Target, a zinc-finger domain protein annotated as a transcription factor, from Ralstonia syzygii subsp. celebesensis: MDLGLDDQSIELACPKCAHKFNETIGRLKNNPDITCGGCGATIHISADELRKTLEEVERSLEELRRQLRNFSL

Starting binder, a 122-residue nanobody: QVQLQESGGGLVQAGGSLRLSCAASGTIDSIYVTGWYRQAPGKERELVASILNVIILEYADSVKGRFTISRDNAKNTVYLQMNSLKPEDTAVYYCAVRLRSSSPSSRDYAYWGQGTQVTVSS

Co-folded model of the target and the binder:
């Protein structure tokens, strides 16, 4: 499935200092390591794992919606 | 399969901070959603925050701006940074992972940690 998400902005946070920031999915795909602006730590992004994650996003969101409908959470 | 170990709970005064950790062990080839949930005495378990890989999906309205979920992929660990804690944040906090696309089986559908107590005194 073509996800069409490269321009989509997502929020993430540094696992070392919890600094929140936004990136486009396209920039994450093209930059496998991101430097945290808060503490300087390297946040590693695997391009292959990111692509797999994006392919599952639609399924994940639909499954979550079904679970909320079924009182399971 | 997958085992989850929470840590980082404790007693803290209102306005304080805690950082919860959820370390996953075992091998997962599937993409999964990790969430923090909490249950206060006499209340139903509620979602606090959820994350897919490094992508933050959701925060409960009651914690937005105060809590931050994140993932360290190198350590296979999901964190919940809790700032500006209030007595109403007192609960047992659980991490859980939800697998998708696998055939229905109650054993393989969701994995829960044992929980870590967070107590916020006034």
């Amino acid at each position: 499935m073509d996800l069409g998400l490269d321009d989509q902005s997502i929020e993430l946070a540094c696992p070392k200092c919890a600094h929140k920031f936004n990136e486009t999915i396209g920039r994450l795909k093209n930059n496998p390591d991101i430097t945290c602006g808060g503490c300087g730590a390297t946040i590693h992004i695997s391009a292959d794992e990111l692509r797999k994650t994006l392919e599952e996003v639609e399924r994940s969101l639909e499954e979550l919606r079904r679970q909320l409908r079924n009182f399971s959470l | 399969q997958v085992q989850l170990q929470e840590s980082g709970g404790g007693l803290v005064q209102a306005g304080g901070s805690l950082r919860l950790s959820c370390a996953a062990s075992g091998t997962i080839d599937s993409i999964y959603v990790t969430g923090w949930y909490r249950q206060a005495p006499g209340k139903e378990r509620e979602l606090v925050a959820s994350i897919l890989n490094v992508i933050i999906l959701e925060y409960a309205d009651s914690v937005k701006g105060r809590f931050t979920i994140s993932r360290d992929n190198a350590k296979n660990t999901v964190y919940l940074q809790m700032n500006s804690l209030k007595p109403e944040d007192t609960a047992v906090y659980y991490c859980a992972v939800r697998l998708r696309s696998s055939s229905p089986s109650s054993r393989d559908y969701a994995y829960w940690g044992q929980g870590t107590q967070v107590t916020v005194s006034s």

The site spans the target's strands and loops around I10–K20 and I43–I45, a helix running through E49–L64, and the tail from L68 to L73. Numbering is sequential along each chain, with no antibody scheme applied. All structures are predicted, and every outcome is computed from their interfaces rather than measured. Mutations are always in the binder, and each mutant is built on and compared with the incumbent, the best design so far.

## Mutant 1: L52T/I56V

Both mutations shorten CDR2 side chains, and one adds a hydroxyl. The starting design has no reliable pose, so its residues have no assignable contacts. The mutant comes out behind in the prediction and also lacks a dependable placement.

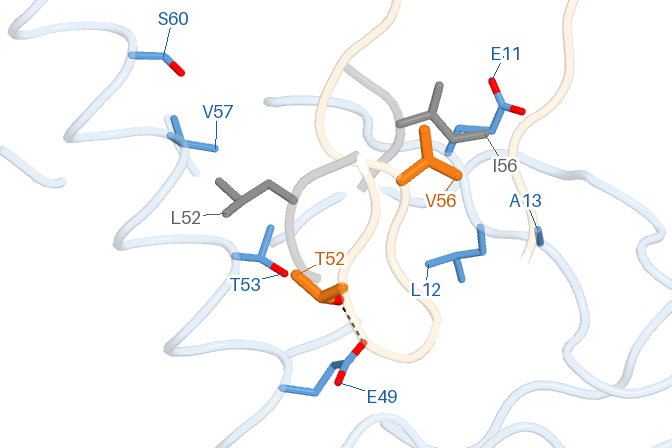
L52T/I56V near target E11, L12 and T53, with old side chains gray, new ones orange and target residues blue. The close-ups each come from a single predicted structure, whose polar contacts are dashed; the description keeps to bonds found in a majority of the models.

## Mutant 2: I55L

This mutation moves a branch point in CDR2 while keeping size and hydrophobicity. The prediction puts it behind the start, with no trustworthy contacts to explain why.

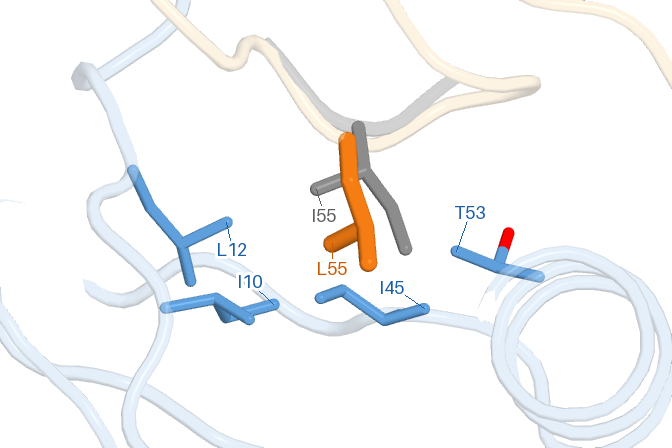
I55L near target I10, L12 and I45.

## Mutant 3: I55F

The same isoleucine becomes a larger, aromatic residue. This mutant also comes out behind, and its pose remains uncertain.

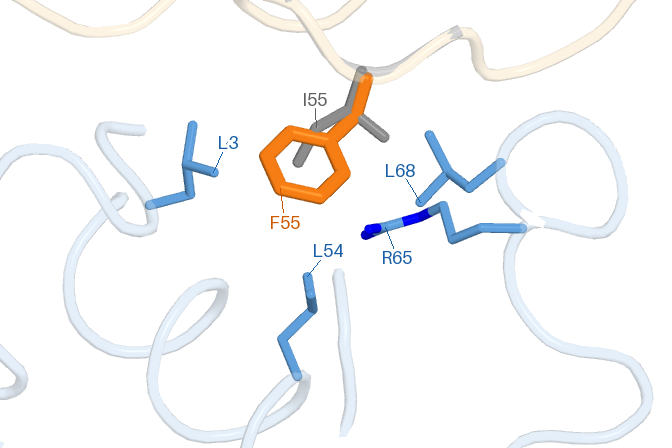
I55F near target L54, R65 and L68.

## Mutant 4: N53L

Leucine replaces a polar CDR2 amide of similar size. In the prediction it falls behind, and the added hydrophobic surface yields no settled pose.

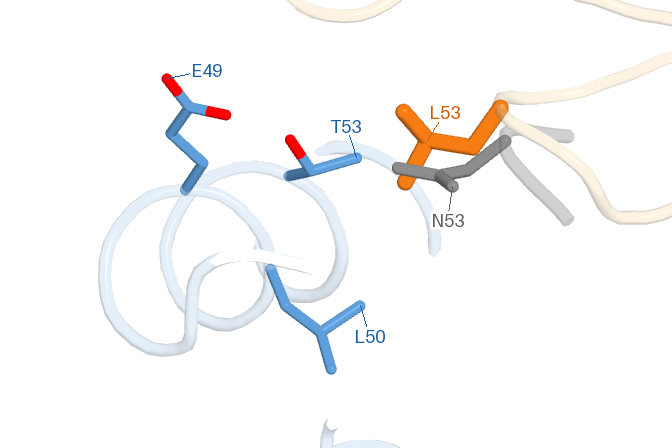
N53L near target E49, L50 and T53.

## Mutant 5: I56S/R98T

Small hydroxyl residues replace a CDR2 isoleucine and a CDR3 arginine. The pair comes out behind. Its placement is unresolved, and neither mutation can be blamed individually.

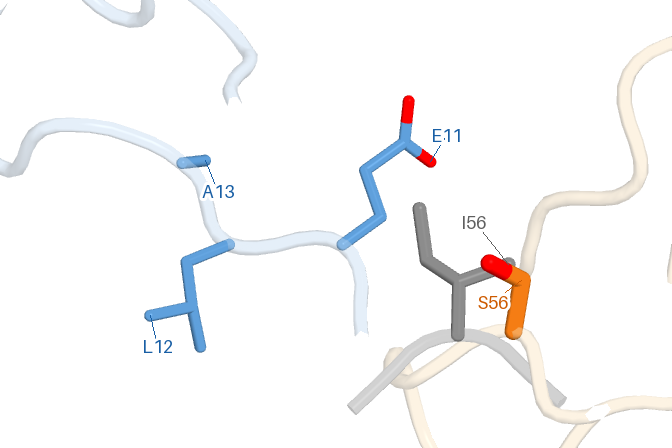
I56S near target E11, L12 and A13.

## Mutant 6: I31A

A CDR1 side chain is trimmed to a methyl group. The mutant comes out about level in the prediction, still without a reliable pose, and the starting design remains the incumbent.

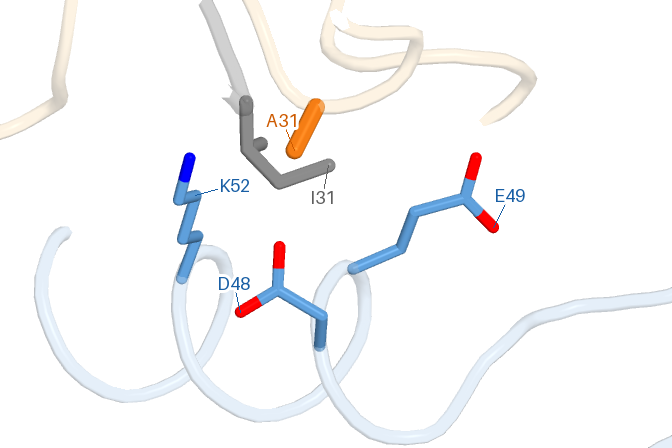
I31A near target D48, E49 and K52.

## Mutant 7: I56L

Leucine keeps binder position 56 hydrophobic but removes the branch next to the backbone. It finishes behind the start, with no dependable interface to interpret.

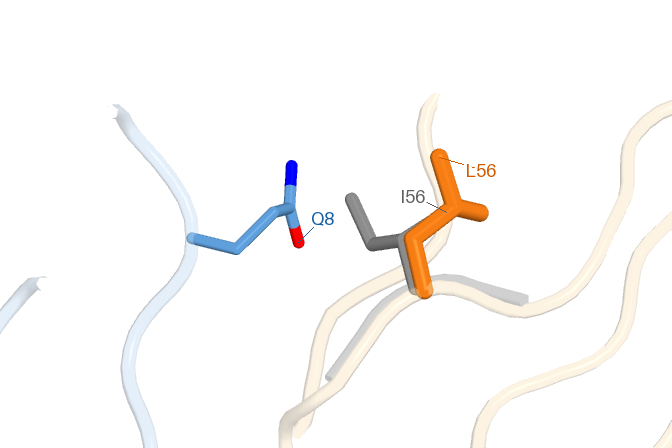
I56L near target Q8.

## Mutant 8: E58W

A CDR2 acid gives way to a bulky indole ring. The prediction places this mutant behind and leaves its docking uncertain.

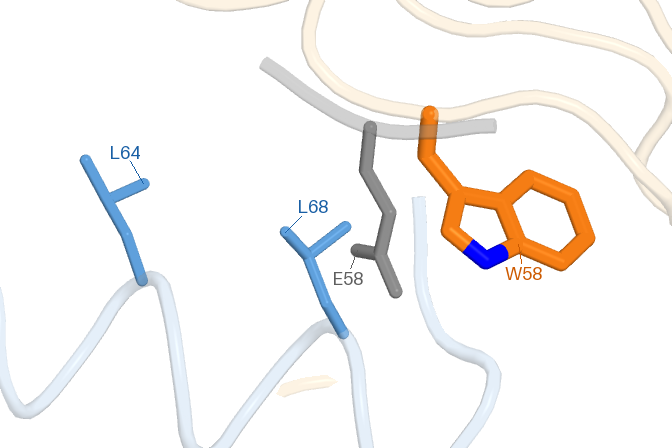
E58W near target L64 and L68.

## Mutant 9: V54H/R100Q

Histidine replaces a CDR2 valine, while glutamine removes a positive charge from CDR3. Together they come out behind, with no firm pose from which to separate their effects.

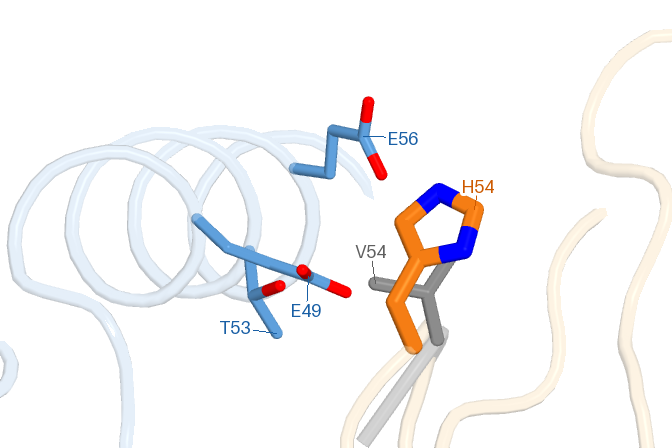
V54H near target E49, T53 and E56.

## Mutant 10: N53S

Binder position 53 stays polar but shrinks. Like leucine, serine comes out behind asparagine in the prediction, for reasons the uncertain structure cannot supply.

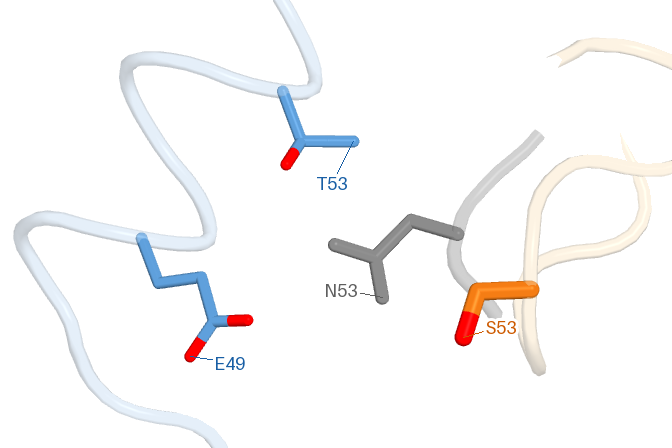
N53S near target E49 and T53.

## Mutant 11: L52T

The threonine of mutant 1 now appears alone. It too ends up behind and without a credible pose, so that earlier loss need not reflect I56V.

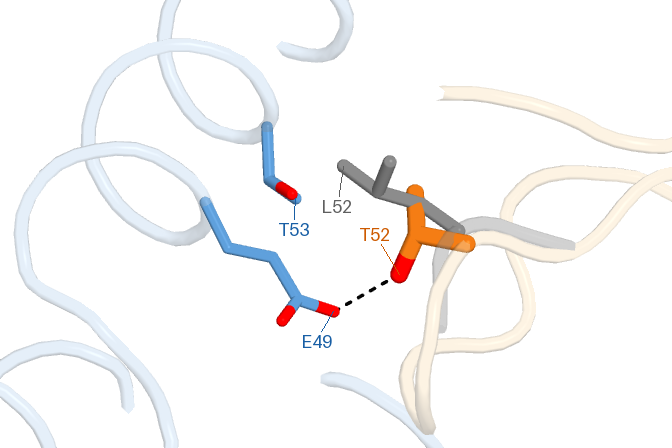
L52T near target E49 and T53.

## Mutant 12: L52V/I56V

Two CDR2 residues, neither with known contacts, become valine. This mutant comes out far ahead in the prediction and becomes the incumbent.

A reliable pose now appears. Binder V52 lies against T53, E56 and V57 of the target helix. Binder V56 rests on target E11 and L12 and forms a backbone-to-backbone hydrogen bond with E11, a pairing that valine's preference for strands may assist. The only difference from mutant 1 is a methyl in place of a hydroxyl at position 52, suggesting that this helix face favors a compact, nonpolar partner. Neither valine is tested alone.

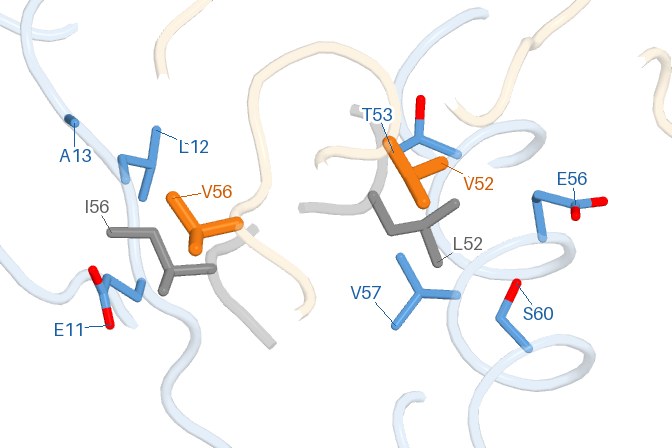
L52V/I56V near target E11, L12, T53, E56 and V57.

## Mutant 13: R98K

Binder R98 in CDR3 only grazes target S60 and E63, and lysine keeps its charge. The prediction puts the mutant ahead, and R98K is carried forward.

K98 forms a salt bridge with target E63, perhaps because its slimmer tip reaches the acid more easily. Binder R100 also gains contact with target R59, while binder D108 comes close to the like-charged target E63.

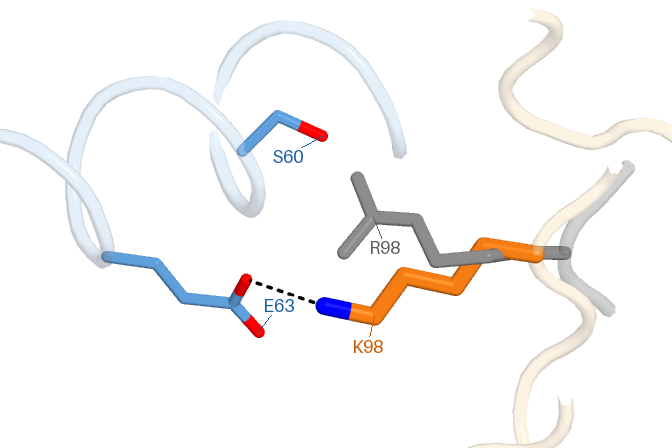
R98K near target S60 and E63.

## Mutant 14: I31F/Y59G

Binder I31 sits against target K52, T53 and E56, and binder Y59 against target K20. One grows and the other loses its side chain. The mutant comes out far behind, and the pose is no longer reliable. Crowding at the helix, lost packing on target K20 or a looser backbone could each contribute.

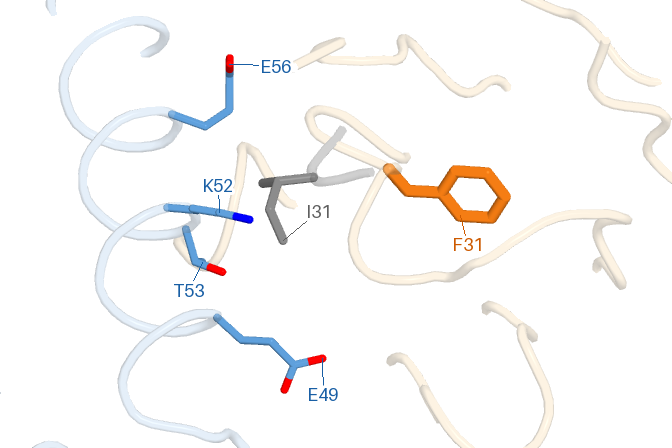
I31F near target K52, T53 and E56, overlaid on the earlier pose.

## Mutant 15: Y32L/I55L

Binder Y32 has no consistent target contact, whereas binder I55 nestles against target I10, T53 and V57. With leucine at both positions, the design falls far behind in the prediction.

The pose shifts. Binder L32 takes up target T53 and V57, and L55 meets target I10, L12 and L50. Binder V33 and Y37 pick up the target's tail, but binder I31 loses target K52 and E56, and V33 also leaves E56. The new contacts apparently fail to compensate, though either mutation could drive the shift.

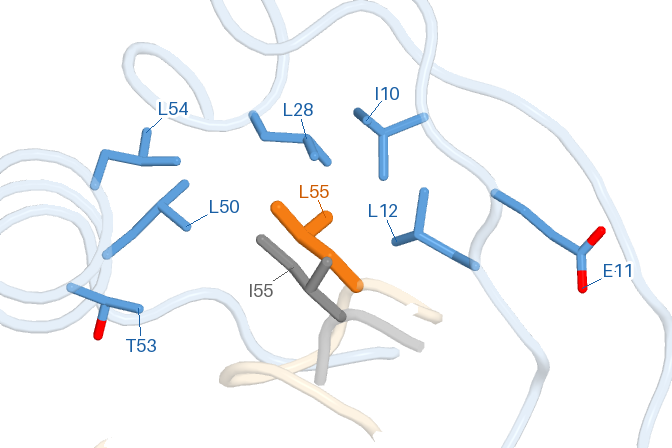
I55L near target I10, L12, L50 and T53.

## Mutant 16: D108N

Binder D108 in CDR3 lies near target E63, a potentially repulsive pairing, and asparagine neutralizes it. The mutant comes out far behind in the prediction.

N108 has no persistent target contact. Binder Y32 gains target E56, but binder I31 and V33 both lose it, and I31 also leaves target K52. Local contacts do not explain the loss; the aspartate may help organize the binder's own loops.

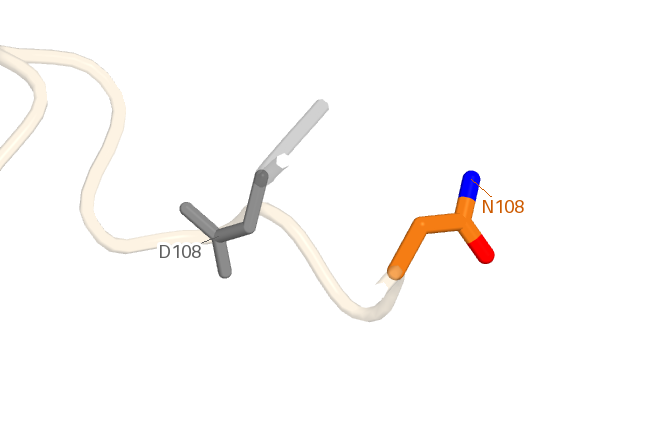
Close-up of D108N, with no target residue near enough to draw.

## Mutant 17: E58G

Binder E58 makes no lasting contact with the target, and glycine removes its side chain and charge. The result is ahead in the prediction, so E58G joins the incumbent.

G58 lightly brushes target F71, S72 and L73. Binder L47 gains packing on target L68 and F71, and binder S50 on F71, while binder L57 leaves target S60. Removing the side chain probably makes room for the target's tail, consistent with the earlier setback for tryptophan here.

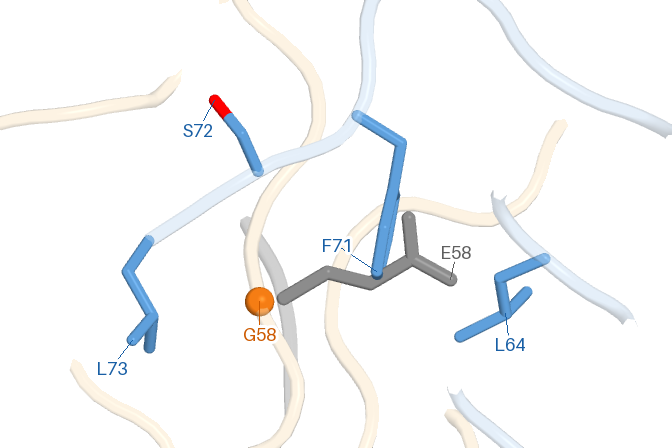
E58G near target L64, F71, S72 and L73.

## Mutant 18: G58L/R100H

Binder G58 skims the target's tail. Binder R100 forms salt bridges with target E56 and E63, hydrogen-bonds to S60 and lies against the like-charged R59. Replacing both leaves the mutant far behind in the prediction.

The binder adopts a different pose, with L58 on target I10 and V57 and H100 making no stable contact. Histidine is shorter and mostly neutral, so it probably cannot span the two acids, while leucine may crowd the tail. The two effects are not separated.

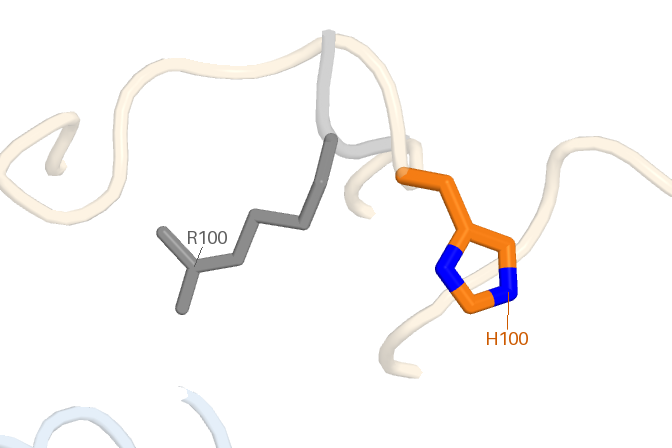
Close-up of R100H, with no target residue near enough to draw.

## Mutant 19: I55T

Binder I55 contacts target I10, T53 and V57. Threonine keeps its branching but is smaller and polar. The prediction puts this mutant far behind, and no reliable pose remains. A hydroxyl probably suits this largely nonpolar patch poorly, and the setbacks with leucine and phenylalanine suggest that shape matters too.

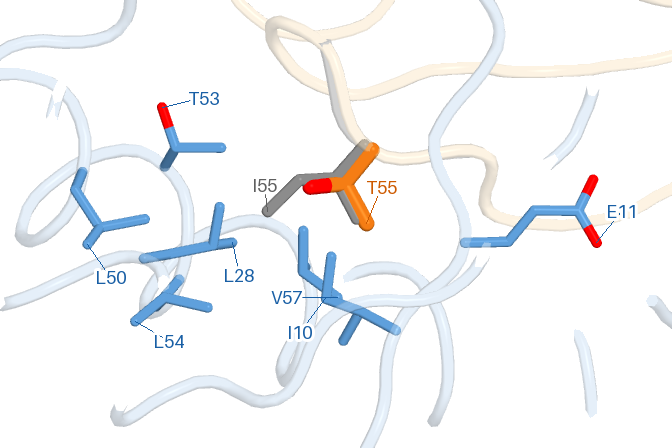
I55T near target I10, T53 and V57, overlaid on the earlier pose.

## What the predictions favor

The best design is mutant 17, which carries L52V/I56V/E58G/R98K. It comes out far ahead of the start and has a confidently predicted interface.

Final sequence: QVQLQESGGGLVQAGGSLRLSCAASGTIDSIYVTGWYRQAPGKERELVASIVNVIVLGYADSVKGRFTISRDNAKNTVYLQMNSLKPEDTAVYYCAVKLRSSSPSSRDYAYWGQGTQVTVSS

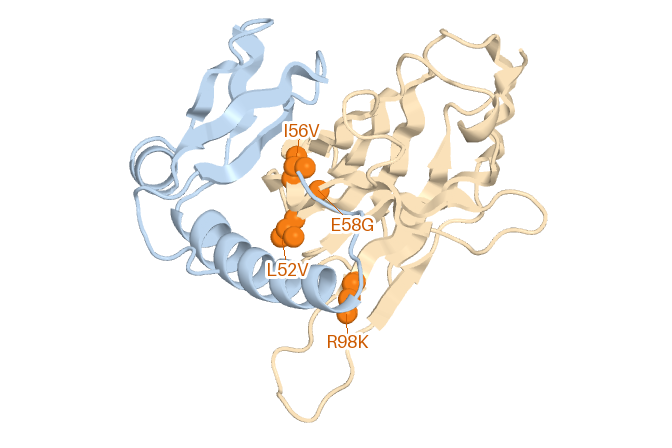
The final complex, with the target pale blue, the binder pale orange and side chains that differ from the start as orange spheres.

The predictions favor a compact, mostly hydrophobic CDR2 between the target's strands and helix. Binder V52 and I55 cover target T53 and V57, V54 meets target L12, I43 and I45, and L57 reaches target L61 and L64. Binder V56 pairs its backbone with target E11, and N53, against target I45 and T53, is preferred to leucine or serine in the starting background.

On the helix's acidic side, the models favor long, positive side chains: binder K98 for target E63, and R100 for both E56 and E63. Glycine at binder position 58 appears to let the target's tail settle, with F71 against binder L47 and S50 and further hydrogen bonds to binder Y59, D61 and K64. Framework residues including T68, S70 and Y79 extend the interface over target A13–K20, though none is tested.

The predictions disfavor threonine at binder position 52, any tested replacement of I55, and bulk at 58. They also disfavor neutralizing D108, even though it sits beside a like charge on the target.